# Substitutions in a nanobody against gamma-glutamylcyclotransferase

The target is a gamma-glutamylcyclotransferase from Alphaproteobacteria.

Target sequence: MTSDVDPERVILLFSYGTLQDPAVQLACFGRLLTGEPDTVAGYRRGTITIVEAGAPDPATYPILDASDDANDRVAGVVLTLDQAGLARADDYEGPEYRRVRVRTQSGRDAWVYIRA

Starting nanobody, numbered sequentially along the chain: QVKLQESGGGLVQPGESLTLSCAVSVRISSFNGLGWYRQAPGKQREMVASIFSLGAIVYLDSVKGRFTVSRDNTKNTVKLQMNSLKPEDTAIYYCNALKAGRNLASYYWGQGTQVTVSS

Folding the sequences together gives this model.
């Protein structure tokens, strides 16, 4: 089992939600990220309501579920990260999401956060 | 309730300085971004200066070297020191806070304070 980790290795993350926001990127990653439009098939967009202690109102966010219809599609942006960035994205999305690997419609191998 | 209250705006002559202050009703250490935006008549609101929780500080290019954003967690305030003011800095200045994390992104705005630099 190799333990070699290349810190310069490109990691792709398909974002359909708040990680596309430049201010969120600065807050989460300390820098802006390169992004390119793309789509993912076999998933459907839904919503999740998250209630935080001390928040005035519940917040509603997009979330993906796997779909039985392989033609269901979700539009988003593929973001370029490094390994540290992926760890920060895990912390940002939190326990309501888990990440899986997908092949985007443009042929990119990327992570995406879906319902946990 | 998150409330942001700006102060320190006014009328000044070119080359003068102003300090804007923003009092925040909750602990500012809980925000992931804190800063200032401005909007001149007929223009879109633009980020002037922001401090982000991971250490990034971002300035609008036209204000770099003249403006300094800072925060005081003890006083729950965010400040904008504006030096060498120019007529093109005339705008309403808004305090802004960003709370982001655990899949929440919320933007909070003050009512704004007018800064006018006479020509």

All structures, and all gains or losses of binding, are computed rather than measured.

## 1. N32->S, L98->Y and A100->V

Following N32->S, L98->Y and A100->V, the nanobody is predicted to bind far more weakly than the parent sequence, meaning the best design so far. Originally, L98 in CDR3 rests on target A23, while N32 in CDR1 and A100 in CDR3 graze target A27 and Y92, respectively. The candidate cannot be placed reliably on the target, and no single substitution can be blamed.

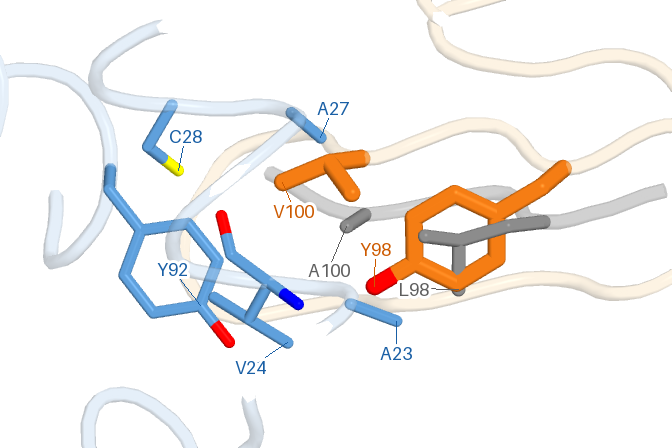
L98->Y and A100->V near target A23, A27 and Y92, with old side chains gray, new ones orange and target residues blue. In every panel, a dashed line is a polar contact in that particular model; some don't hold up in repeat predictions, and the text doesn't count them.

## 2. L54->N and L104->D

Judged against the parent sequence, L54->N with L104->D confers greatly diminished predicted binding. L54 in CDR2 lies against target C28, F29, G30 and R88, and L104 in CDR3 against target E52, A59 and Y61. The candidate's binding geometry is uncertain. Polar replacements may forfeit hydrophobic packing, and the aspartate could repel target E52.

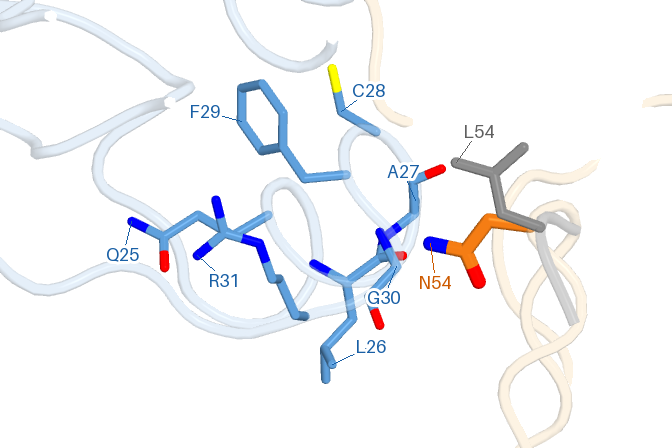
L54->N, overlaid on the parent pose, near target C28, F29 and G30.

## 3. F52->L, L98->F and N103->F

The combination of F52->L, L98->F and N103->F is predicted to reduce affinity sharply relative to the parent sequence. F52 in CDR2 covers target A23, L26 and A27, and L98 shares A23. N103 in CDR3 contacts target Y61 and hydrogen-bonds to Y97 and, backbone to backbone, Y92. Phenylalanine has no polar side-chain group to offer, but without a dependable model the cause remains open.

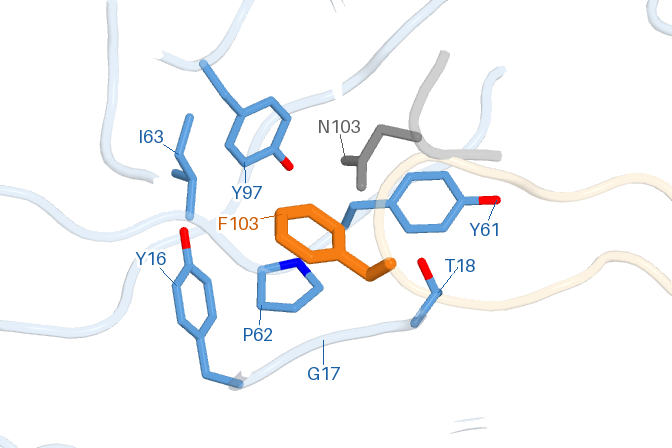
N103->F, overlaid on the parent pose, near target T18, Y61 and Y97.

## 4. S53->L

In the S53->L variant, predicted recognition of the target is poorer than in the parent sequence. The CDR2 serine only brushes target A27. Leucine finds no consistent partner, and binder N103 loses its packing against target Y61. The added bulk may disturb the fit without burying useful surface.

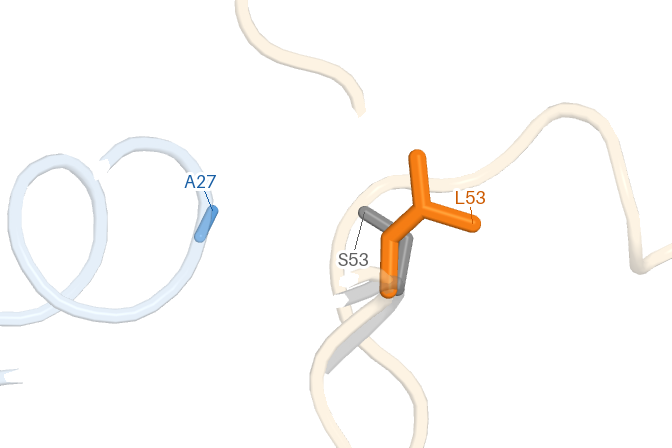
S53->L beside target A27.

## 5. L98->F and L104->A

Following L98->F and L104->A, the nanobody is expected to bind more weakly. No trustworthy arrangement of the complex emerges. Phenylalanine may crowd the spot beside target A23, while alanine may be too short to span target E52, A59 and Y61 as L104 does.

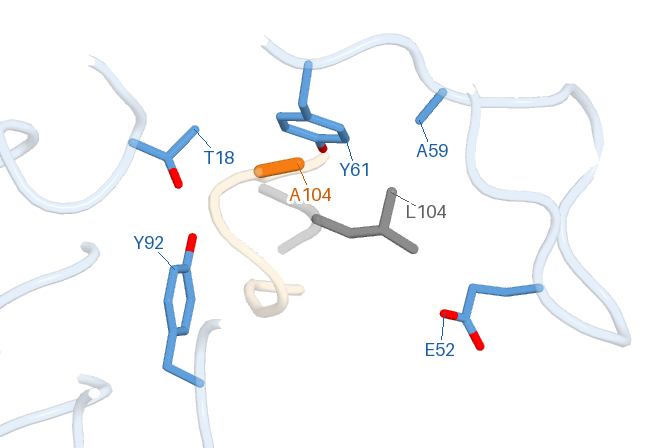
L104->A, overlaid on the parent pose, near target E52, A59 and Y61.

## 6. A105->V

Judged against the parent sequence, A105->V confers essentially no change in predicted binding. The CDR3 alanine touches target T18 and bonds through its backbone to Y61. Valine keeps T18 and reaches V24, but the hydrogen bond disappears, as does the contact of binder L104 with target A59. Gains and losses appear to cancel, and alanine stays.

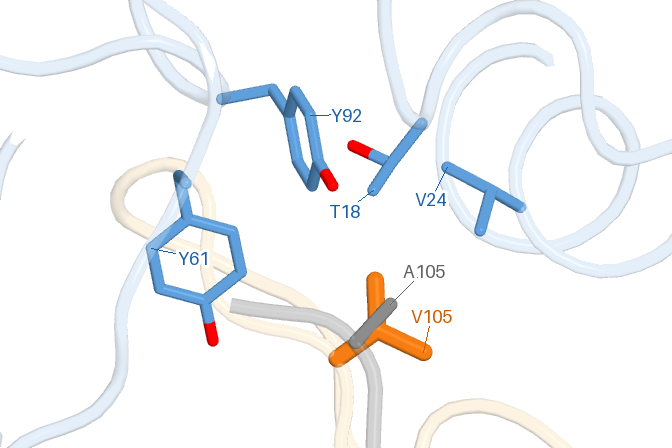
A105->V among target T18, V24, Y61 and Y92.

## 7. G101->R

G101->R, compared with the parent sequence, is predicted to roughly preserve affinity. Arginine, like the CDR3 glycine, merely skims target Y92. Binder R102 loses target P95, and N103 loses Y61 and its hydrogen bond to Y97, at little apparent cost. The position seems to tolerate a long side chain, but the substitution is not kept.

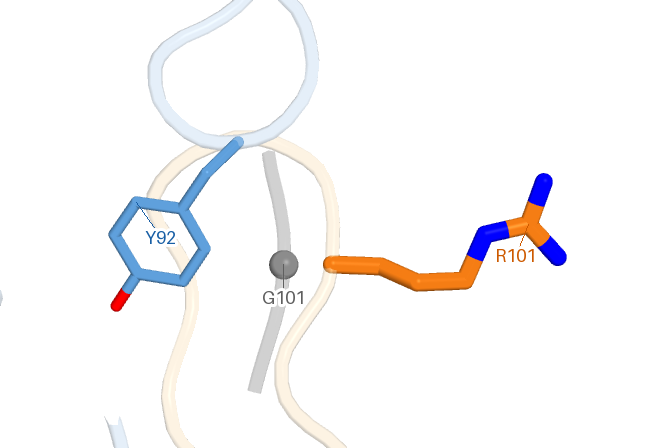
G101->R beside target Y92.

## 8. L98->Y, R102->W and L104->Y

In the variant carrying L98->Y, R102->W and L104->Y, predicted recognition is far poorer. R102 in CDR3 forms salt bridges with target E52 and E96, which tryptophan cannot make. The candidate's placement is unresolved, but adding three large rings to one loop may overcrowd the surface that the arginine and leucines occupy.

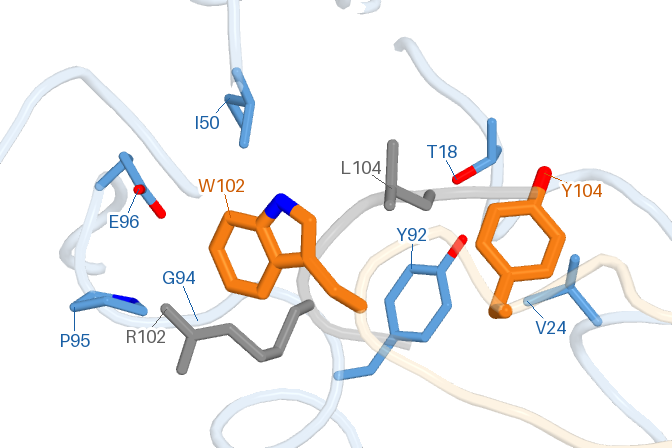
R102->W and L104->Y near target I50, Y92, P95 and E96.

## 9. F52->M, L54->D and G101->M

Following F52->M, L54->D and G101->M, modelled binding is much weaker, and the complex is poorly defined. Methionine removes the ring lying over target A23, L26 and A27, while aspartate brings charge to the largely nonpolar patch around target F29. Either could matter more than the change at 101, which tolerates arginine, although none is tested alone.

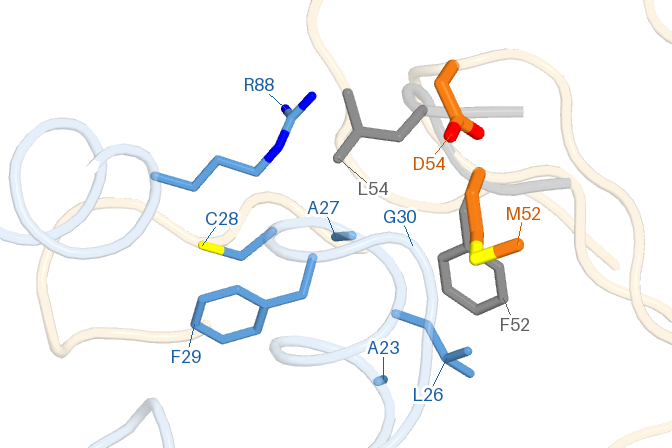
F52->M and L54->D, overlaid on the parent pose, near target A23, L26, A27 and F29.

## 10. V58->Y and R102->I

Judged against the parent sequence, V58->Y with R102->I confers improved predicted binding, and this candidate becomes the new parent. In CDR2, tyrosine keeps valine's contact with target L26. The larger rearrangement is at 102, where the salt bridges vanish and the nanobody shifts. Isoleucine settles among target L19, F29, A89 and Y113, with a backbone hydrogen bond to T18.

Framework M47 now reaches target A23, L98 reaches V24, and the G101 backbone bonds to T18, although L54 and N103 give up some contacts. Filling a hydrophobic pocket plausibly outweighs the lost ion pairs, but Y58 may share the credit.

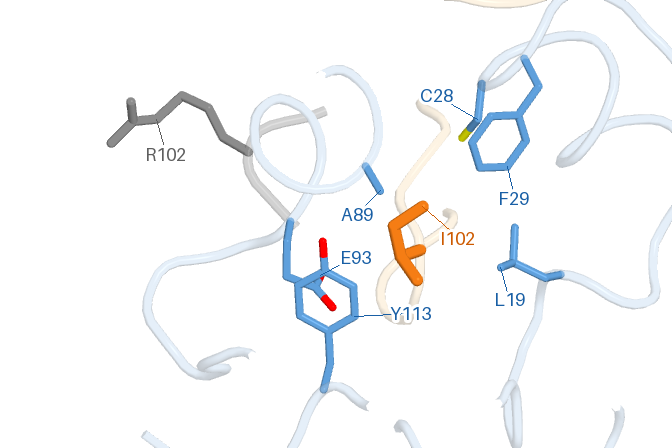
R102->I among target L19, F29, A89 and Y113, with the earlier binder overlaid on the candidate's pose.

## 11. S53->T and A100->Y

S53->T with A100->Y, compared with the parent sequence, is predicted to reduce affinity greatly. Threonine, like serine, hardly meets target A27. Tyrosine presses against target A27, C28 and Y92, which alanine only grazes, but binder G101 and I102 lose their backbone bonds to target T18, and L98 leaves V24. The ring may gain its packing by levering CDR3 out of position.

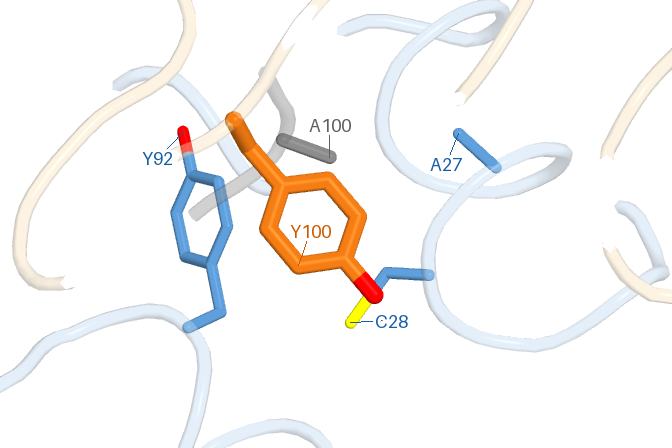
A100->Y against target A27, C28 and Y92.

## 12. A56->L, G101->K and S106->R

In the variant carrying A56->L, G101->K and S106->R, predicted recognition is greatly improved, and all three pass into the parent sequence. In CDR2, leucine adds target L26 to alanine's contact with G30. K101 retains the backbone bond to target T18. In CDR3, R106 trades serine's hydrogen bond to target Y61 for one to the D57 backbone, and lies against A59.

Binder L104 gains backbone bonds to target T18 and Y61, and A100 meets Y92, while L54 withdraws from F29, G30 and R88. A better-anchored CDR3 may explain the gain, though the individual contributions are not separated.

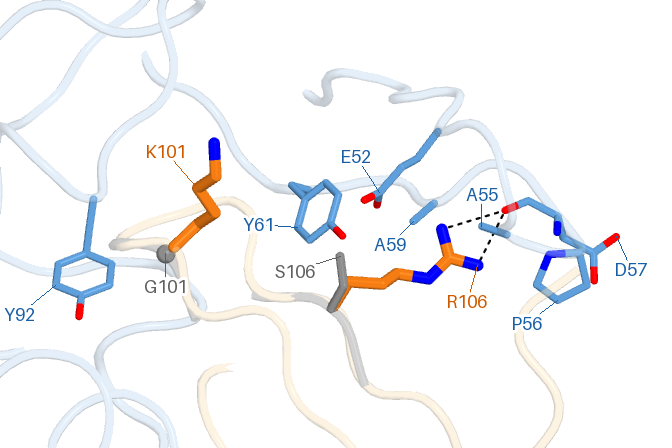
S106->R and G101->K near target E52, D57, A59, Y61 and Y92.

## 13. R106->L

Following R106->L, the nanobody is predicted to bind more weakly. Leucine rests against target E52 but cannot replace arginine's hydrogen bond to the D57 backbone. Binder A100 and A105 lose target Y92 and V24, respectively, and gains by L54 and I102 evidently fail to compensate. This acidic loop seems to prefer a long, positive hydrogen-bond donor.

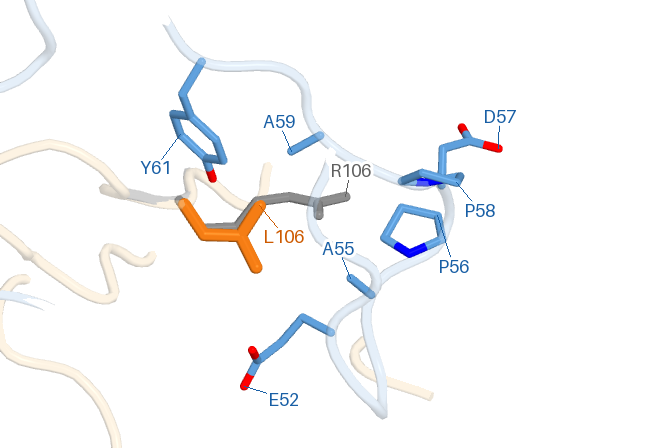
R106->L near target E52, D57 and A59.

## 14. F52->Y and L104->K

Judged against the parent sequence, F52->Y with L104->K confers diminished predicted binding. Tyrosine keeps target L26 and A27 but loses A23. Lysine preserves leucine's packing against target I50, Y61 and Y97 and adds a salt bridge to E96, yet the backbone bonds to T18 and Y61 disappear. Binder K99 also loses its salt bridge to target E52. The new ion pair apparently cannot offset the poorer fit.

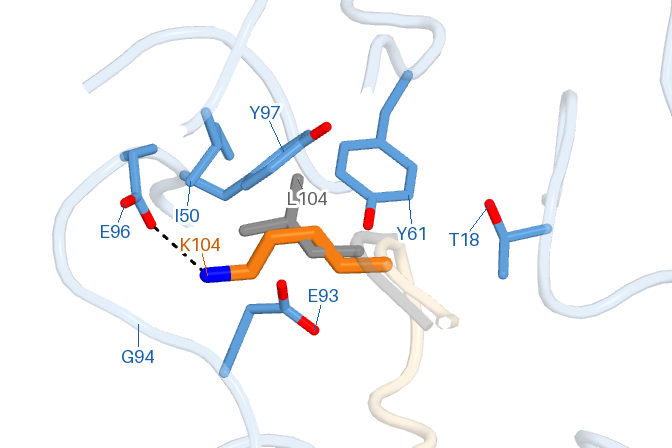
L104->K among target T18, I50, Y61, E96 and Y97.

## 15. Y107->H

Y107->H, compared with the parent sequence, is predicted to enhance affinity and is carried forward. Both residues hydrogen-bond from CDR3 to target D21. Binder L54 regains target F29, while K99 loses its salt bridge to E52 and K101 its backbone bond to T18. These changes do not clearly explain the gain, although the smaller imidazole may fit better beside the aspartate.

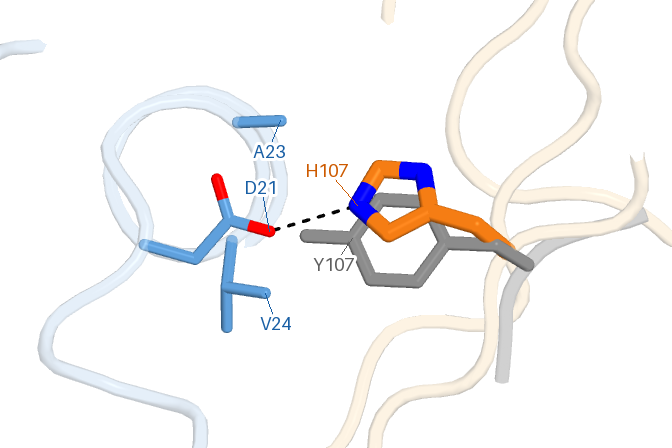
Y107->H near target D21, A23 and V24.

## 16. R106->E

In the R106->E variant, predicted recognition is far poorer than in the parent sequence. Glutamate loses the bond to the target D57 backbone and makes only glancing contact with E52. Binder V2, A100 and I102 also lose contacts with target G54, Y92 and E93, respectively. Repulsion from target E52 and D57 would explain why reversing the charge appears costlier than removing it with leucine.

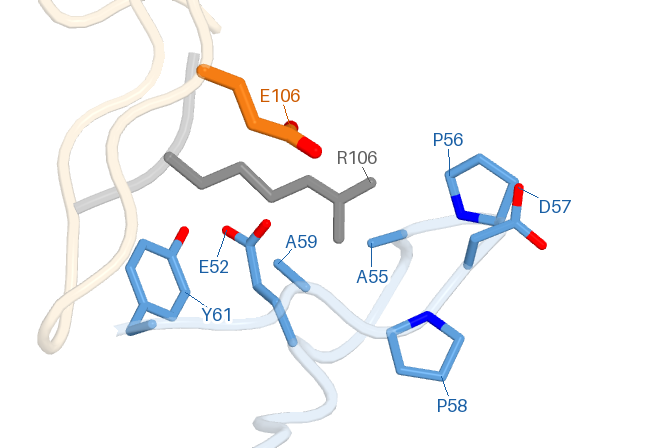
R106->E near target E52, D57 and A59.

## 17. F52->A

Following F52->A, the nanobody is expected to bind more weakly. Alanine scarcely reaches target L26 and A27 and leaves A23 altogether. Binder L56 loses target L26, and L104 its backbone bond to Y61, although R106 gains a salt bridge to D57. The phenyl ring probably both covers the target helix and steadies neighbouring contacts.

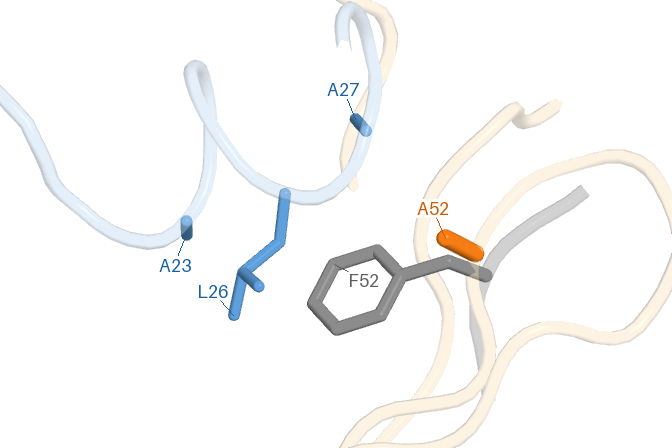
F52->A beside target A23, L26 and A27.

## The resulting design

The best design overall is candidate 15, which carries A56->L, V58->Y, G101->K, R102->I, S106->R and Y107->H. It is predicted to bind far better than the starting nanobody, through a confidently modelled interface.

Final sequence: QVKLQESGGGLVQPGESLTLSCAVSVRISSFNGLGWYRQAPGKQREMVASIFSLGLIYYLDSVKGRFTVSRDNTKNTVKLQMNSLKPEDTAIYYCNALKAKINLARHYWGQGTQVTVSS

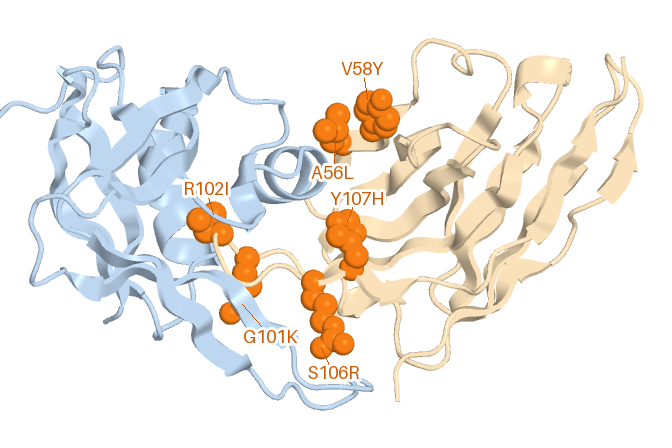
The final complex, with the target pale blue, the binder pale orange and the substituted side chains as orange spheres.

## What the predictions favor

The predictions favor hydrophobic cover for the target helix bearing A23, V24, L26 and A27, supplied by binder M47, F52, L56, Y58 and L98, with L54 on nearby F29. Phenylalanine at 52 outperforms alanine when compared directly.

In CDR3, they favor an aliphatic residue at 102 for the pocket lined by target L19, A89, Y92 and Y113, and leucine at 104 against target I50, Y61 and Y97. Backbone hydrogen bonds from binder 102 to 105 fasten this loop to target T18, L19, Y61 and E93. The acidic rim suits hydrogen-bond donors: binder N103 at target E93, R106 at the D57 backbone, H107 at D21 and Y108 at E52.

The clearest choices to avoid are leucine at binder 53, alanine at 52, and leucine or especially glutamate at 106. Aromatic residues at 98 or 100, polar residues at 54 and replacements for L104 also accompany weaker predicted binding, but only in combinations, so those warnings are less certain.